# Substitutions in a minibinder against a Mesorhizobium heme oxygenase

The binder covers a largely helical surface on a biliverdin-producing heme oxygenase from Mesorhizobium, where aromatic and aliphatic side chains lie among a few charged ones. It has 64 residues and lays two helices across this patch.

Target sequence: MDEKIGSFDSARSYGRYLSGLYSFRHPIEEALEKVEWPKTLGAWRPTCVSGAIRADLGALGLKLAAGLKRHGGFGTSSSLFGCLYVLEGSGFGARILLKRAHALGLTESFGASHLAAQASSGGWGVFVSALEGATDLNIEVAATAAIETFAAAEAAFAEL

Starting binder: MSKLRKKIRELYKEYAEKLFKMLFSLAKKKKKNGSDELKEVIEEAPEFMKEFYIALFELAEEKE

Structure prediction before any mutation:
Amino acid sequence: MDEKIGSFDSARSYGRYLSGLYSFRHPIEEALEKVEWPKTLGAWRPTCVSGAIRADLGALGLKLAAGLKRHGGFGTSSSLFGCLYVLEGSGFGARILLKRAHALGLTESFGASHLAAQASSGGWGVFVSALEGATDLNIEVAATAAIETFAAAEAAFAEL
Amino acid sequence: MSKLRKKIRELYKEYAEKLFKMLFSLAKKKKKNGSDELKEVIEEAPEFMKEFYIALFELAEEKE
């Protein structure tokens, strides 16, 4: 009896995860489209996954969140670095969460494409090297931006 | 505030304070000894980020 309800709740929980993740990432990724990229990052660009999350929501028959508040943008390279640190760290969680999605019967081509993209991203080492070489980084600004980005993620998931 | 949500807040605040102290120390030292401290926080980041993003998934599981 309860096994069937638990299985349904696991799929609903994953759908809420997609919705929370979209609400968190989409405003930031829109702001990233407008970034004047610092030379210290060279050709590196973050792995943006809002499109993949949208496709994953669609695969599950779920609607996109509407009326998301826009991200205020990045006042300096330091705030950009702080935000990117949080976003690029998602690859470490994605490998674990992809296994959980597979247990639900989801795959890279159906329902779990954003996790596959995050897990296969090779950008963390390049980003960390750029952070280490950033001699003009305002540490307080970068740390504040990272805290705000963590808080935005927590808030998006708390509202589910 | 749920137990899980409180745990998530403590995790990222504690981590962000550590990151801030370490990065500030590196800026002050101008690369002489600071690479070891930055290396420590960077080495800790994979486990922290894993824990943080898994906790977001757990928050979505409706027990939070």
């Amino acid at each position: 009896m309860d096994e069937k309800i638990g299985s349904f709740d696991s799929a609903r929980s994953y759908g809420r995860y997609l919705s929370g993740l979209y609400s968190f990432r989409h405003p930031i990724e829109e702001a990233l489209e407008k970034v004047e990229w610092p030379k210290t990052l060279g050709a590196w660009r973050p792995t943006c996954v809002s499109g993949a999350i949208r496709a994953d929501l669609g695969a599950l028959g779920l609607k996109l969140a509407a009326g998301l508040k826009r991200h205020g943008g990045f006042g300096t390279s330091s705030s950009l670095f702080g935000c990117l640190y949080v976003l690029e760290g998602s690859g470490f969680g994605a490998r674990i969460l992809l296994k959980r999605a597979h247990a639900l019967g989801l795959t890279e081509s159906f329902g779990a494409s954003h996790l596959a993209a995050q897990a296969s991203s090779g950008g963390w080492g390049v980003f960390v090297s750029a952070l280490e070489g950033a001699t003009d980084l305002n540490i307080e600004v970068a740390a504040t931006a990272a805290i705000e980005t963590f808080a935005a993620a927590e808030a998006a998931f708390a509202e589910l | 505030m749920s137990k899980l949500r409180k745990k998530i807040r403590e995790l990222y605040k504690e981590y962000a304070e550590k990151l801030f102290k370490m990065l500030f120390s590196l800026a002050k030292k101008k690369k002489k000894n600071g690479s070891d401290e930055l290396k420590e926080v960077i080495e800790e980041a994979p486990e922290f980020m894993k824990e943080f993003y898994i906790a977001l998934f757990e928050l979505a599981e409706e027990k939070e």

Every structure and outcome here comes from computation, with no affinity measured. Each design makes one substitution in the template, the best binder so far, and is judged against it.

1. E64A, at the binder's C-terminus, is probably inferior by the score. The glutamate has no steady partner on the target, yet the alanine variant cannot be placed with confidence. The contacts do not explain this.

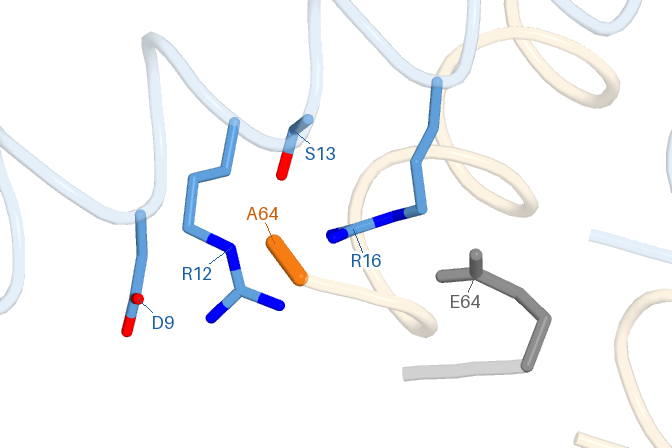
E64A overlaid on the template's pose near target S13 and R16, with the old side chain gray, the new one orange and target residues blue. Here and below, any dashes link polar atoms that lie close in one sampled model; the discussion ignores those that don't recur across predictions.

2. M49H, in helix 2, leaves predicted affinity about level. Methionine lies against target Y85, G89, F92 and F150. Histidine gives up Y85 but keeps the others and hydrogen-bonds to the G89 backbone. Contacts also shift further along the helix, and the gains and losses may cancel. The template keeps methionine.

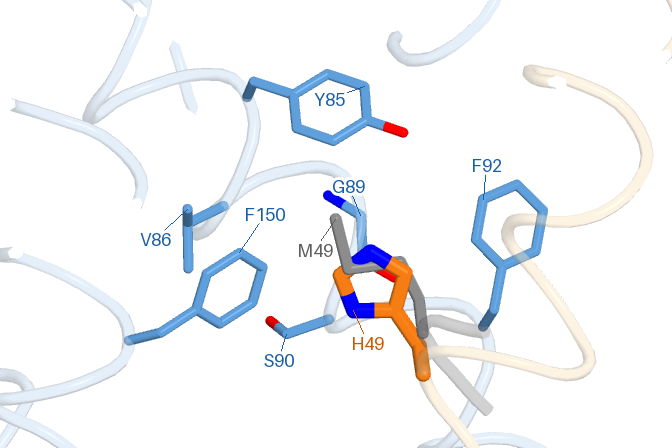
M49H among target Y85, G89, F92 and F150.

3. With F48N, also in helix 2, predicted affinity falls. The phenylalanine rests on target F150, whereas the variant has no reliable binding pose. A small polar amide is probably a poor replacement for ring-against-ring packing.

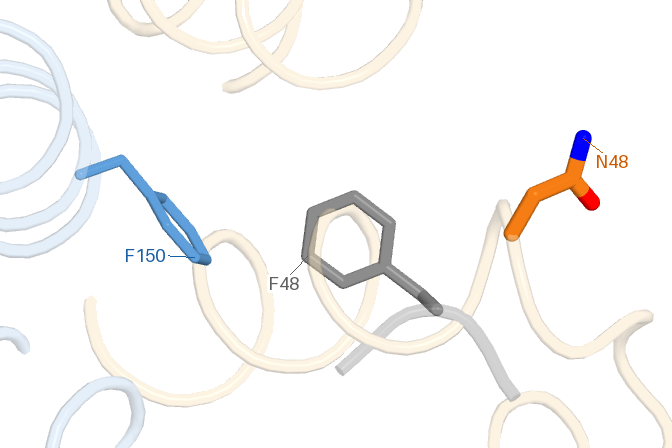
F48N overlaid on the template's pose beside target F150.

4. F57R is predicted to be damaging. This helix 2 ring sits among target Y14, Y17, L97 and R100, and with arginine the binder's placement becomes uncertain. Losing aromatic packing and bringing a positive charge near R100 could both contribute.

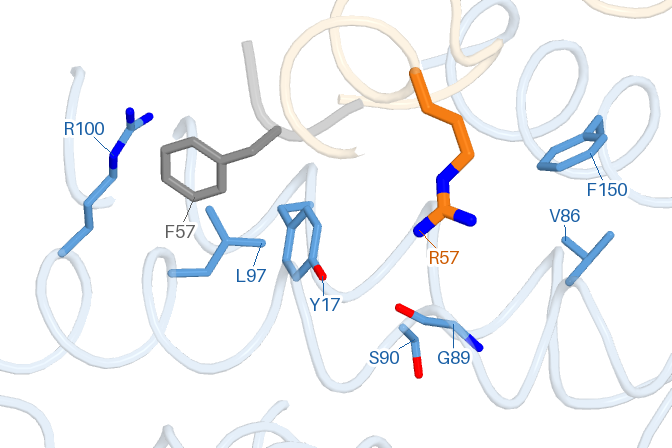
F57R overlaid on the template's pose near target Y17, L97 and R100.

5. L59G, late in helix 2, is inferior by the score. Leucine covers target F157, and the glycine variant yields no convincing complex. Glycine has no side chain to pack and tends to loosen helices, either of which might be responsible.

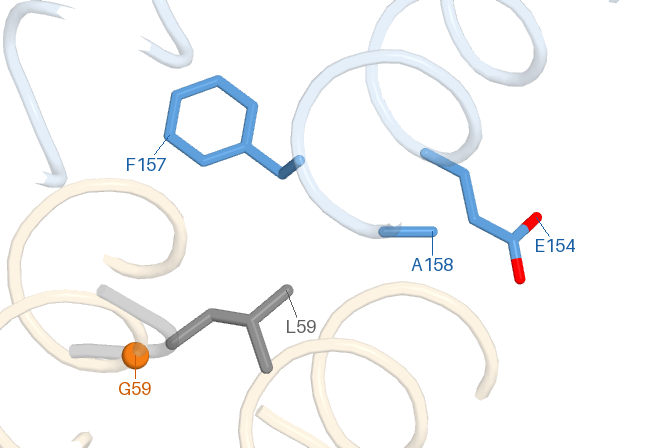
L59G with target E154, F157 and A158.

6. Predicted affinity falls with F52Y. The helix 2 phenylalanine meets target F150 and A153, but the tyrosine variant has no dependable pose. The only addition is a hydroxyl, which suggests that this nonpolar spot lacks room or a hydrogen-bond partner for it.

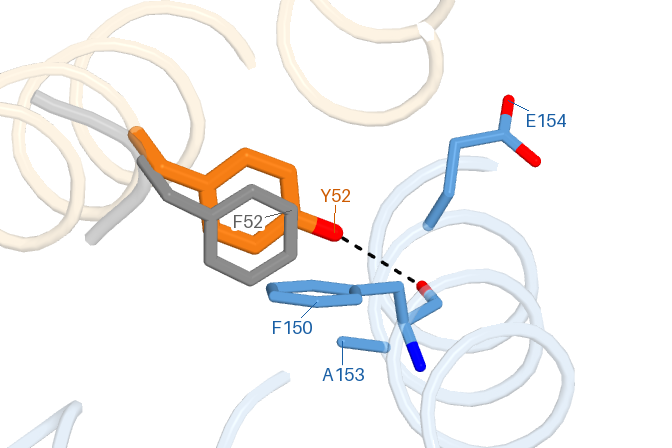
F52Y beside target F150, A153 and E154.

7. R9L, in helix 1, is predicted to be damaging. Arginine forms a salt bridge with target E154, which leucine cannot do, and the variant's position on the target is unresolved. The charge pair likely helps anchor this end of the helix.

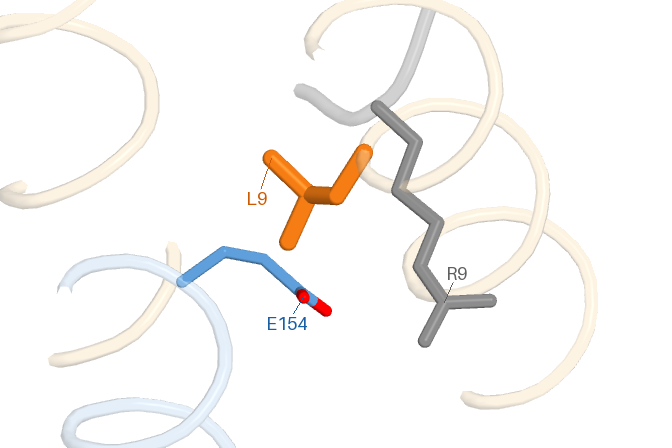
R9L overlaid on the template's pose near target E154.

8. With P46K, predicted affinity rises sharply. Proline and lysine both touch target F92, so the contacts alone do not account for the gain. The position lies early in helix 2, and removing proline's constraint on the backbone may let the helix settle better against the target. This design becomes the template.

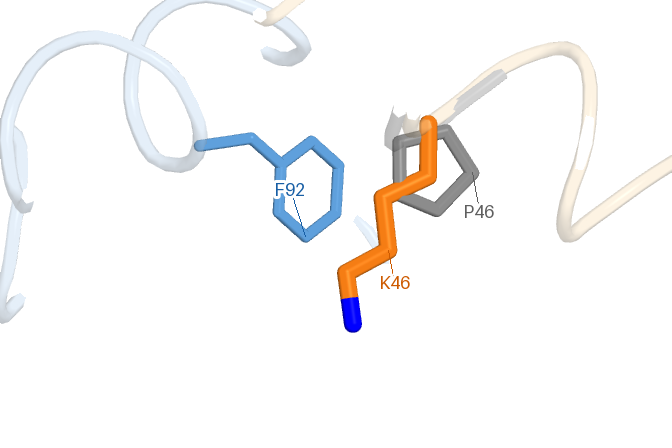
P46K next to target F92.

9. A16G, in helix 1, is superior by the score. Alanine only grazes target I147, while glycine makes a backbone hydrogen bond to target Y85. Although glycine usually costs helix stability, dropping the methyl group may let the tyrosine approach the main chain. G16 is carried forward alongside K46.

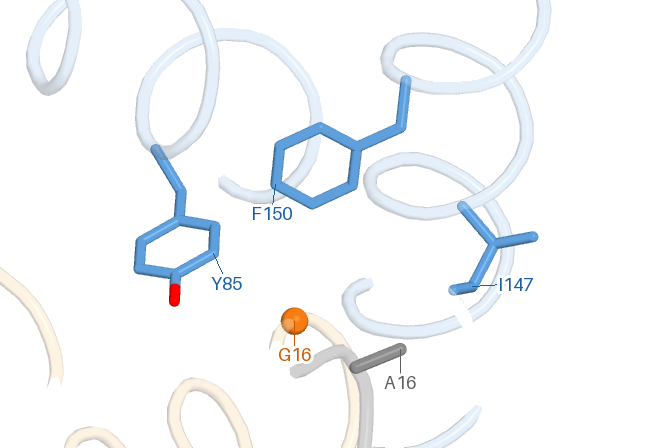
A16G with target Y85, I147 and F150.

10. A45I, in helix 2, is predicted to be advantageous. Alanine reaches only target W124, whereas isoleucine spans W124 and Y85, plausibly filling nonpolar space between the rings. On helix 1, binder F24 adds contacts with target N138 and A142, and binder K28 hydrogen-bonds to the target L131 backbone, though binder Y53 loses its contact with target G89. I45 joins the template.

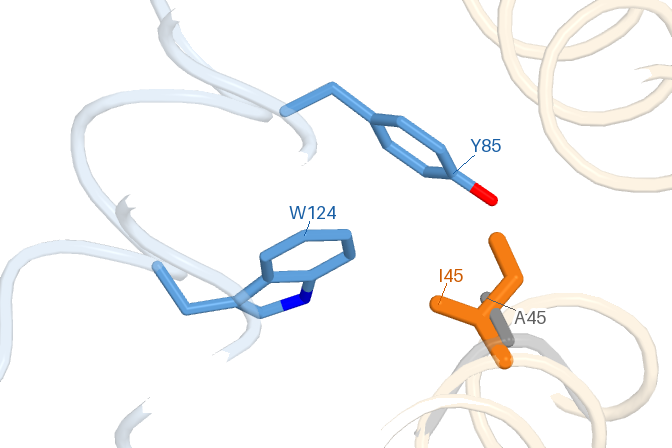
A45I with target Y85 and W124.

11. Y12R, in helix 1, makes little difference to the score. Both side chains lie along target F150, A151 and E154. Arginine turns a hydrogen bond with E154 into a salt bridge but loses target I147, and the bond from binder G16 to target Y85 disappears. The trade appears even, and tyrosine stays.

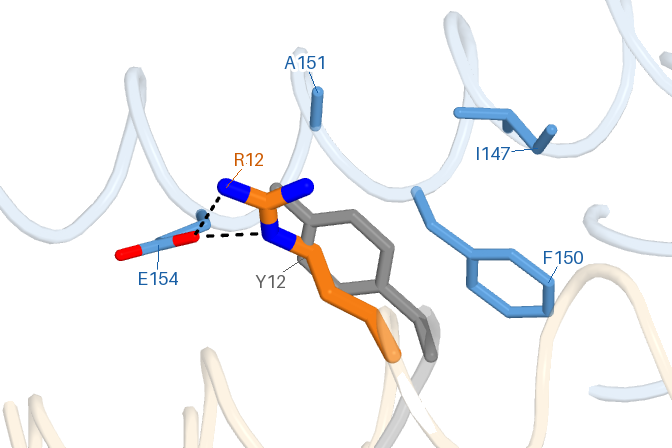
Y12R among target I147, F150, A151 and E154.

12. K21S is inferior by the score. This helix 1 lysine lays its hydrocarbon stem over target I139 and A143 and pairs its charge with target E140. Serine merely brushes the first two and forms no salt bridge, so it probably lacks both the reach and the charge for this site.

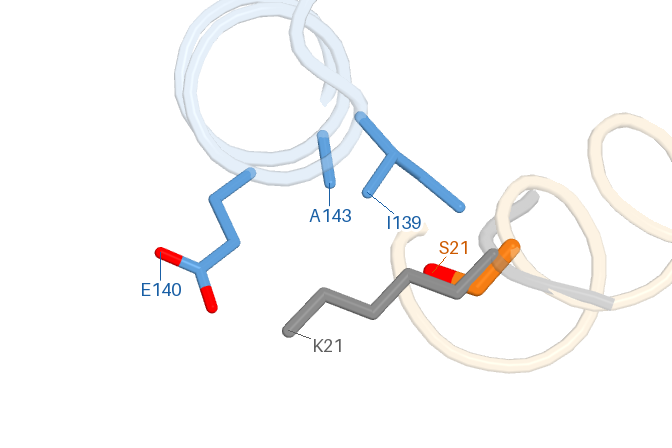
K21S near target I139, E140 and A143.

13. E64A, now made in the template carrying G16, I45 and K46, is predicted to be tolerated, without gain. A faint contact with target R16 gives way to packing against target S13. The substitution is not kept, but the contrast with design 1 suggests that its effect depends on the rest of the binder.

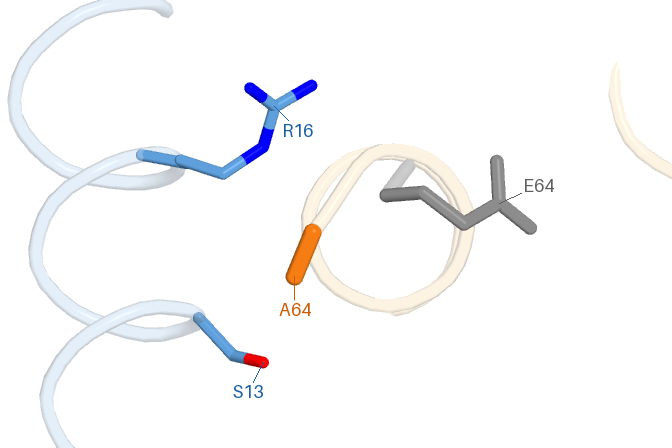
E64A beside target S13 and R16.

14. Predicted affinity holds steady with L19Y, in helix 1. Leucine only skims target Y85 in this template, and tyrosine finds no lasting partner. The position seems peripheral to the interface, and leucine remains.

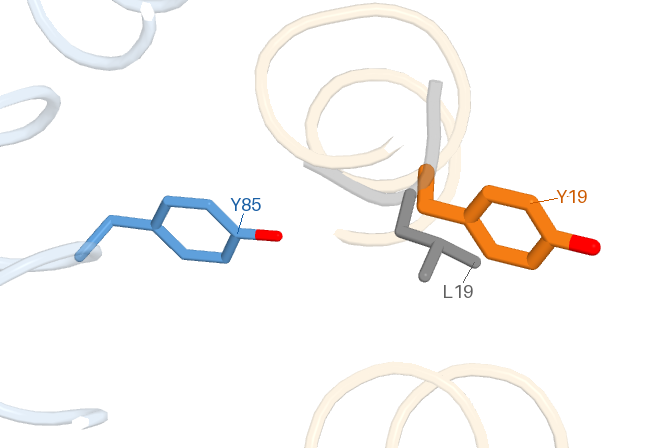
L19Y near target Y85.

15. With R9E, predicted affinity falls steeply. The salt bridge to target E154 is gone, and the new glutamate hardly meets that residue. Binder Y12 also loses its hydrogen bond to E154, and binder F24 and A27 shed contacts further along helix 1. Together with R9L, this points to a need for positive charge here, with glutamate likely adding repulsion.

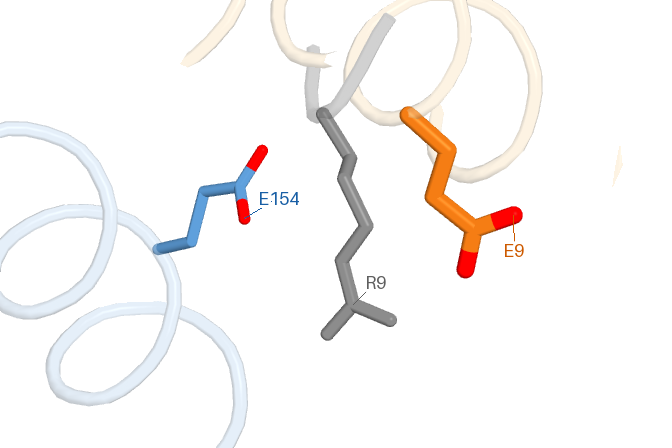
R9E next to target E154.

16. K63M, in the C-terminal tail, scores about the same as the template. Lysine contacts target R16 and L160 and hydrogen-bonds to the backbone of target A158. Methionine instead leans on A158 and bonds to R16 through its own backbone. Either arrangement seems to serve, and lysine is retained.

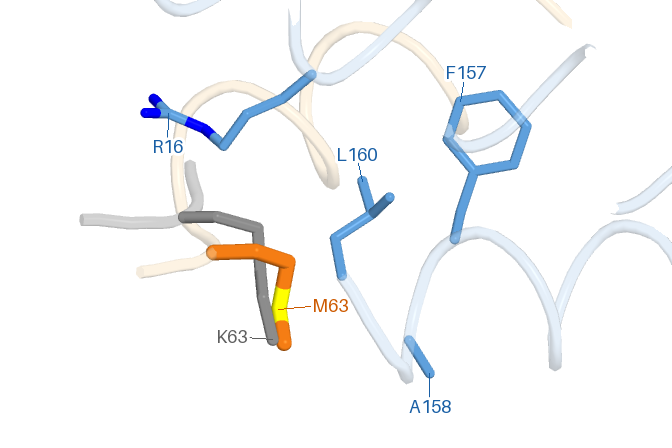
K63M among target R16, A158 and L160.

17. E17Y, in helix 1, is predicted to be tolerated but no better. The tyrosine keeps glutamate's contact with target I147 and adds target A143, while binder E64 gains a salt bridge to target R16. Extra contacts need not raise predicted affinity, and the template is unchanged.

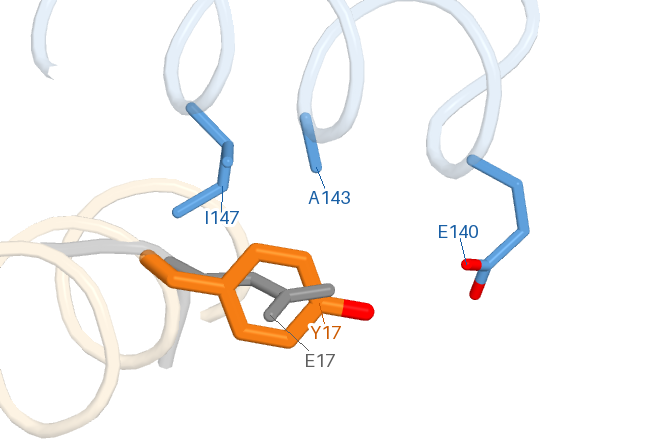
E17Y with target E140, A143 and I147.

18. F24I, in the binder's helix 1, leaves predicted affinity much as it was. Isoleucine holds target L131, L137 and I139 but releases N138 and A142. Binder K28 loses its hydrogen bonds to the target backbone, while binder F20 picks up target G82, F127 and A146, perhaps in compensation. Phenylalanine stays.

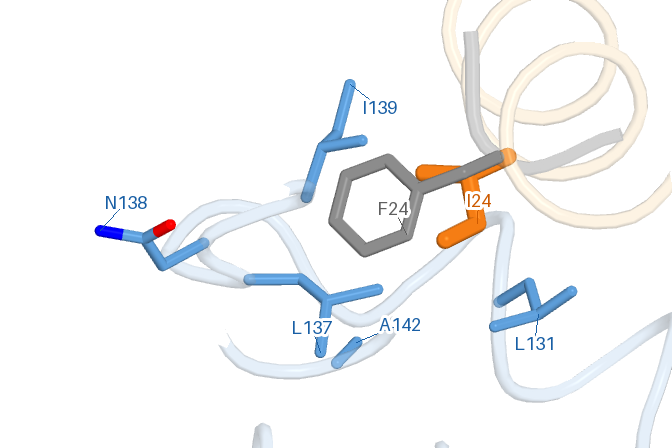
F24I among target L131, L137, N138, I139 and A142.

19. E64D is neutral by the score. The shorter acid forms a salt bridge with target R16, which glutamate scarcely contacts. A charge pair at a presumably mobile chain end may be worth little, and the substitution is not adopted.

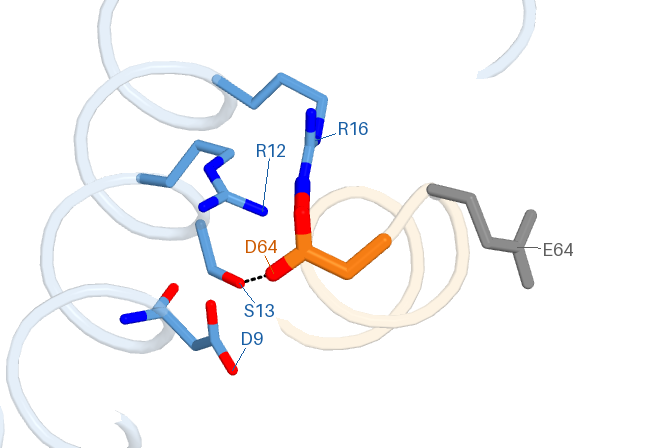
E64D near target S13 and R16.

The best binder overall is design 10, which combines P46K, A16G and A45I. It is far superior to the start by the score, and its interface is predicted with confidence.

Final binder: MSKLRKKIRELYKEYGEKLFKMLFSLAKKKKKNGSDELKEVIEEIKEFMKEFYIALFELAEEKE

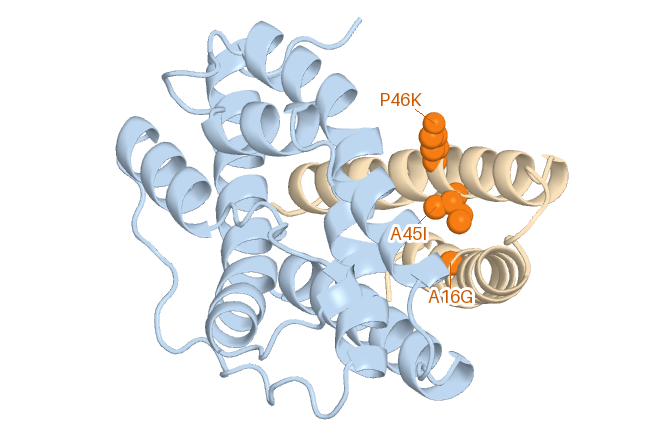
The final complex, with the target pale blue, the binder pale orange and the side chains that differ from the start as orange spheres.

Against this target, the predictions favor a largely nonpolar face on helix 2. Binder F48 and F52 meet target F150, binder F57 sits by target Y17 and L97, and binder L59 covers target F157. The more polar replacements tried at those phenylalanines, and glycine at 59, are best avoided. Early in the same helix, lysine is strongly preferred to proline at 46, and isoleucine is preferred to alanine at 45, where it reaches target Y85 and W124.

On helix 1, the predictions favor glycine at 16, beside target Y85, and long, positively charged side chains at 9 and 21, facing target E154 and E140. Serine at 21, leucine at 9 and especially glutamate at 9 lower predicted affinity. Binder positions 12, 17, 19, 24, 49 and 63 each accept the one alternative tried, and 64 accepts two in the final template, so these look like the places with room to vary.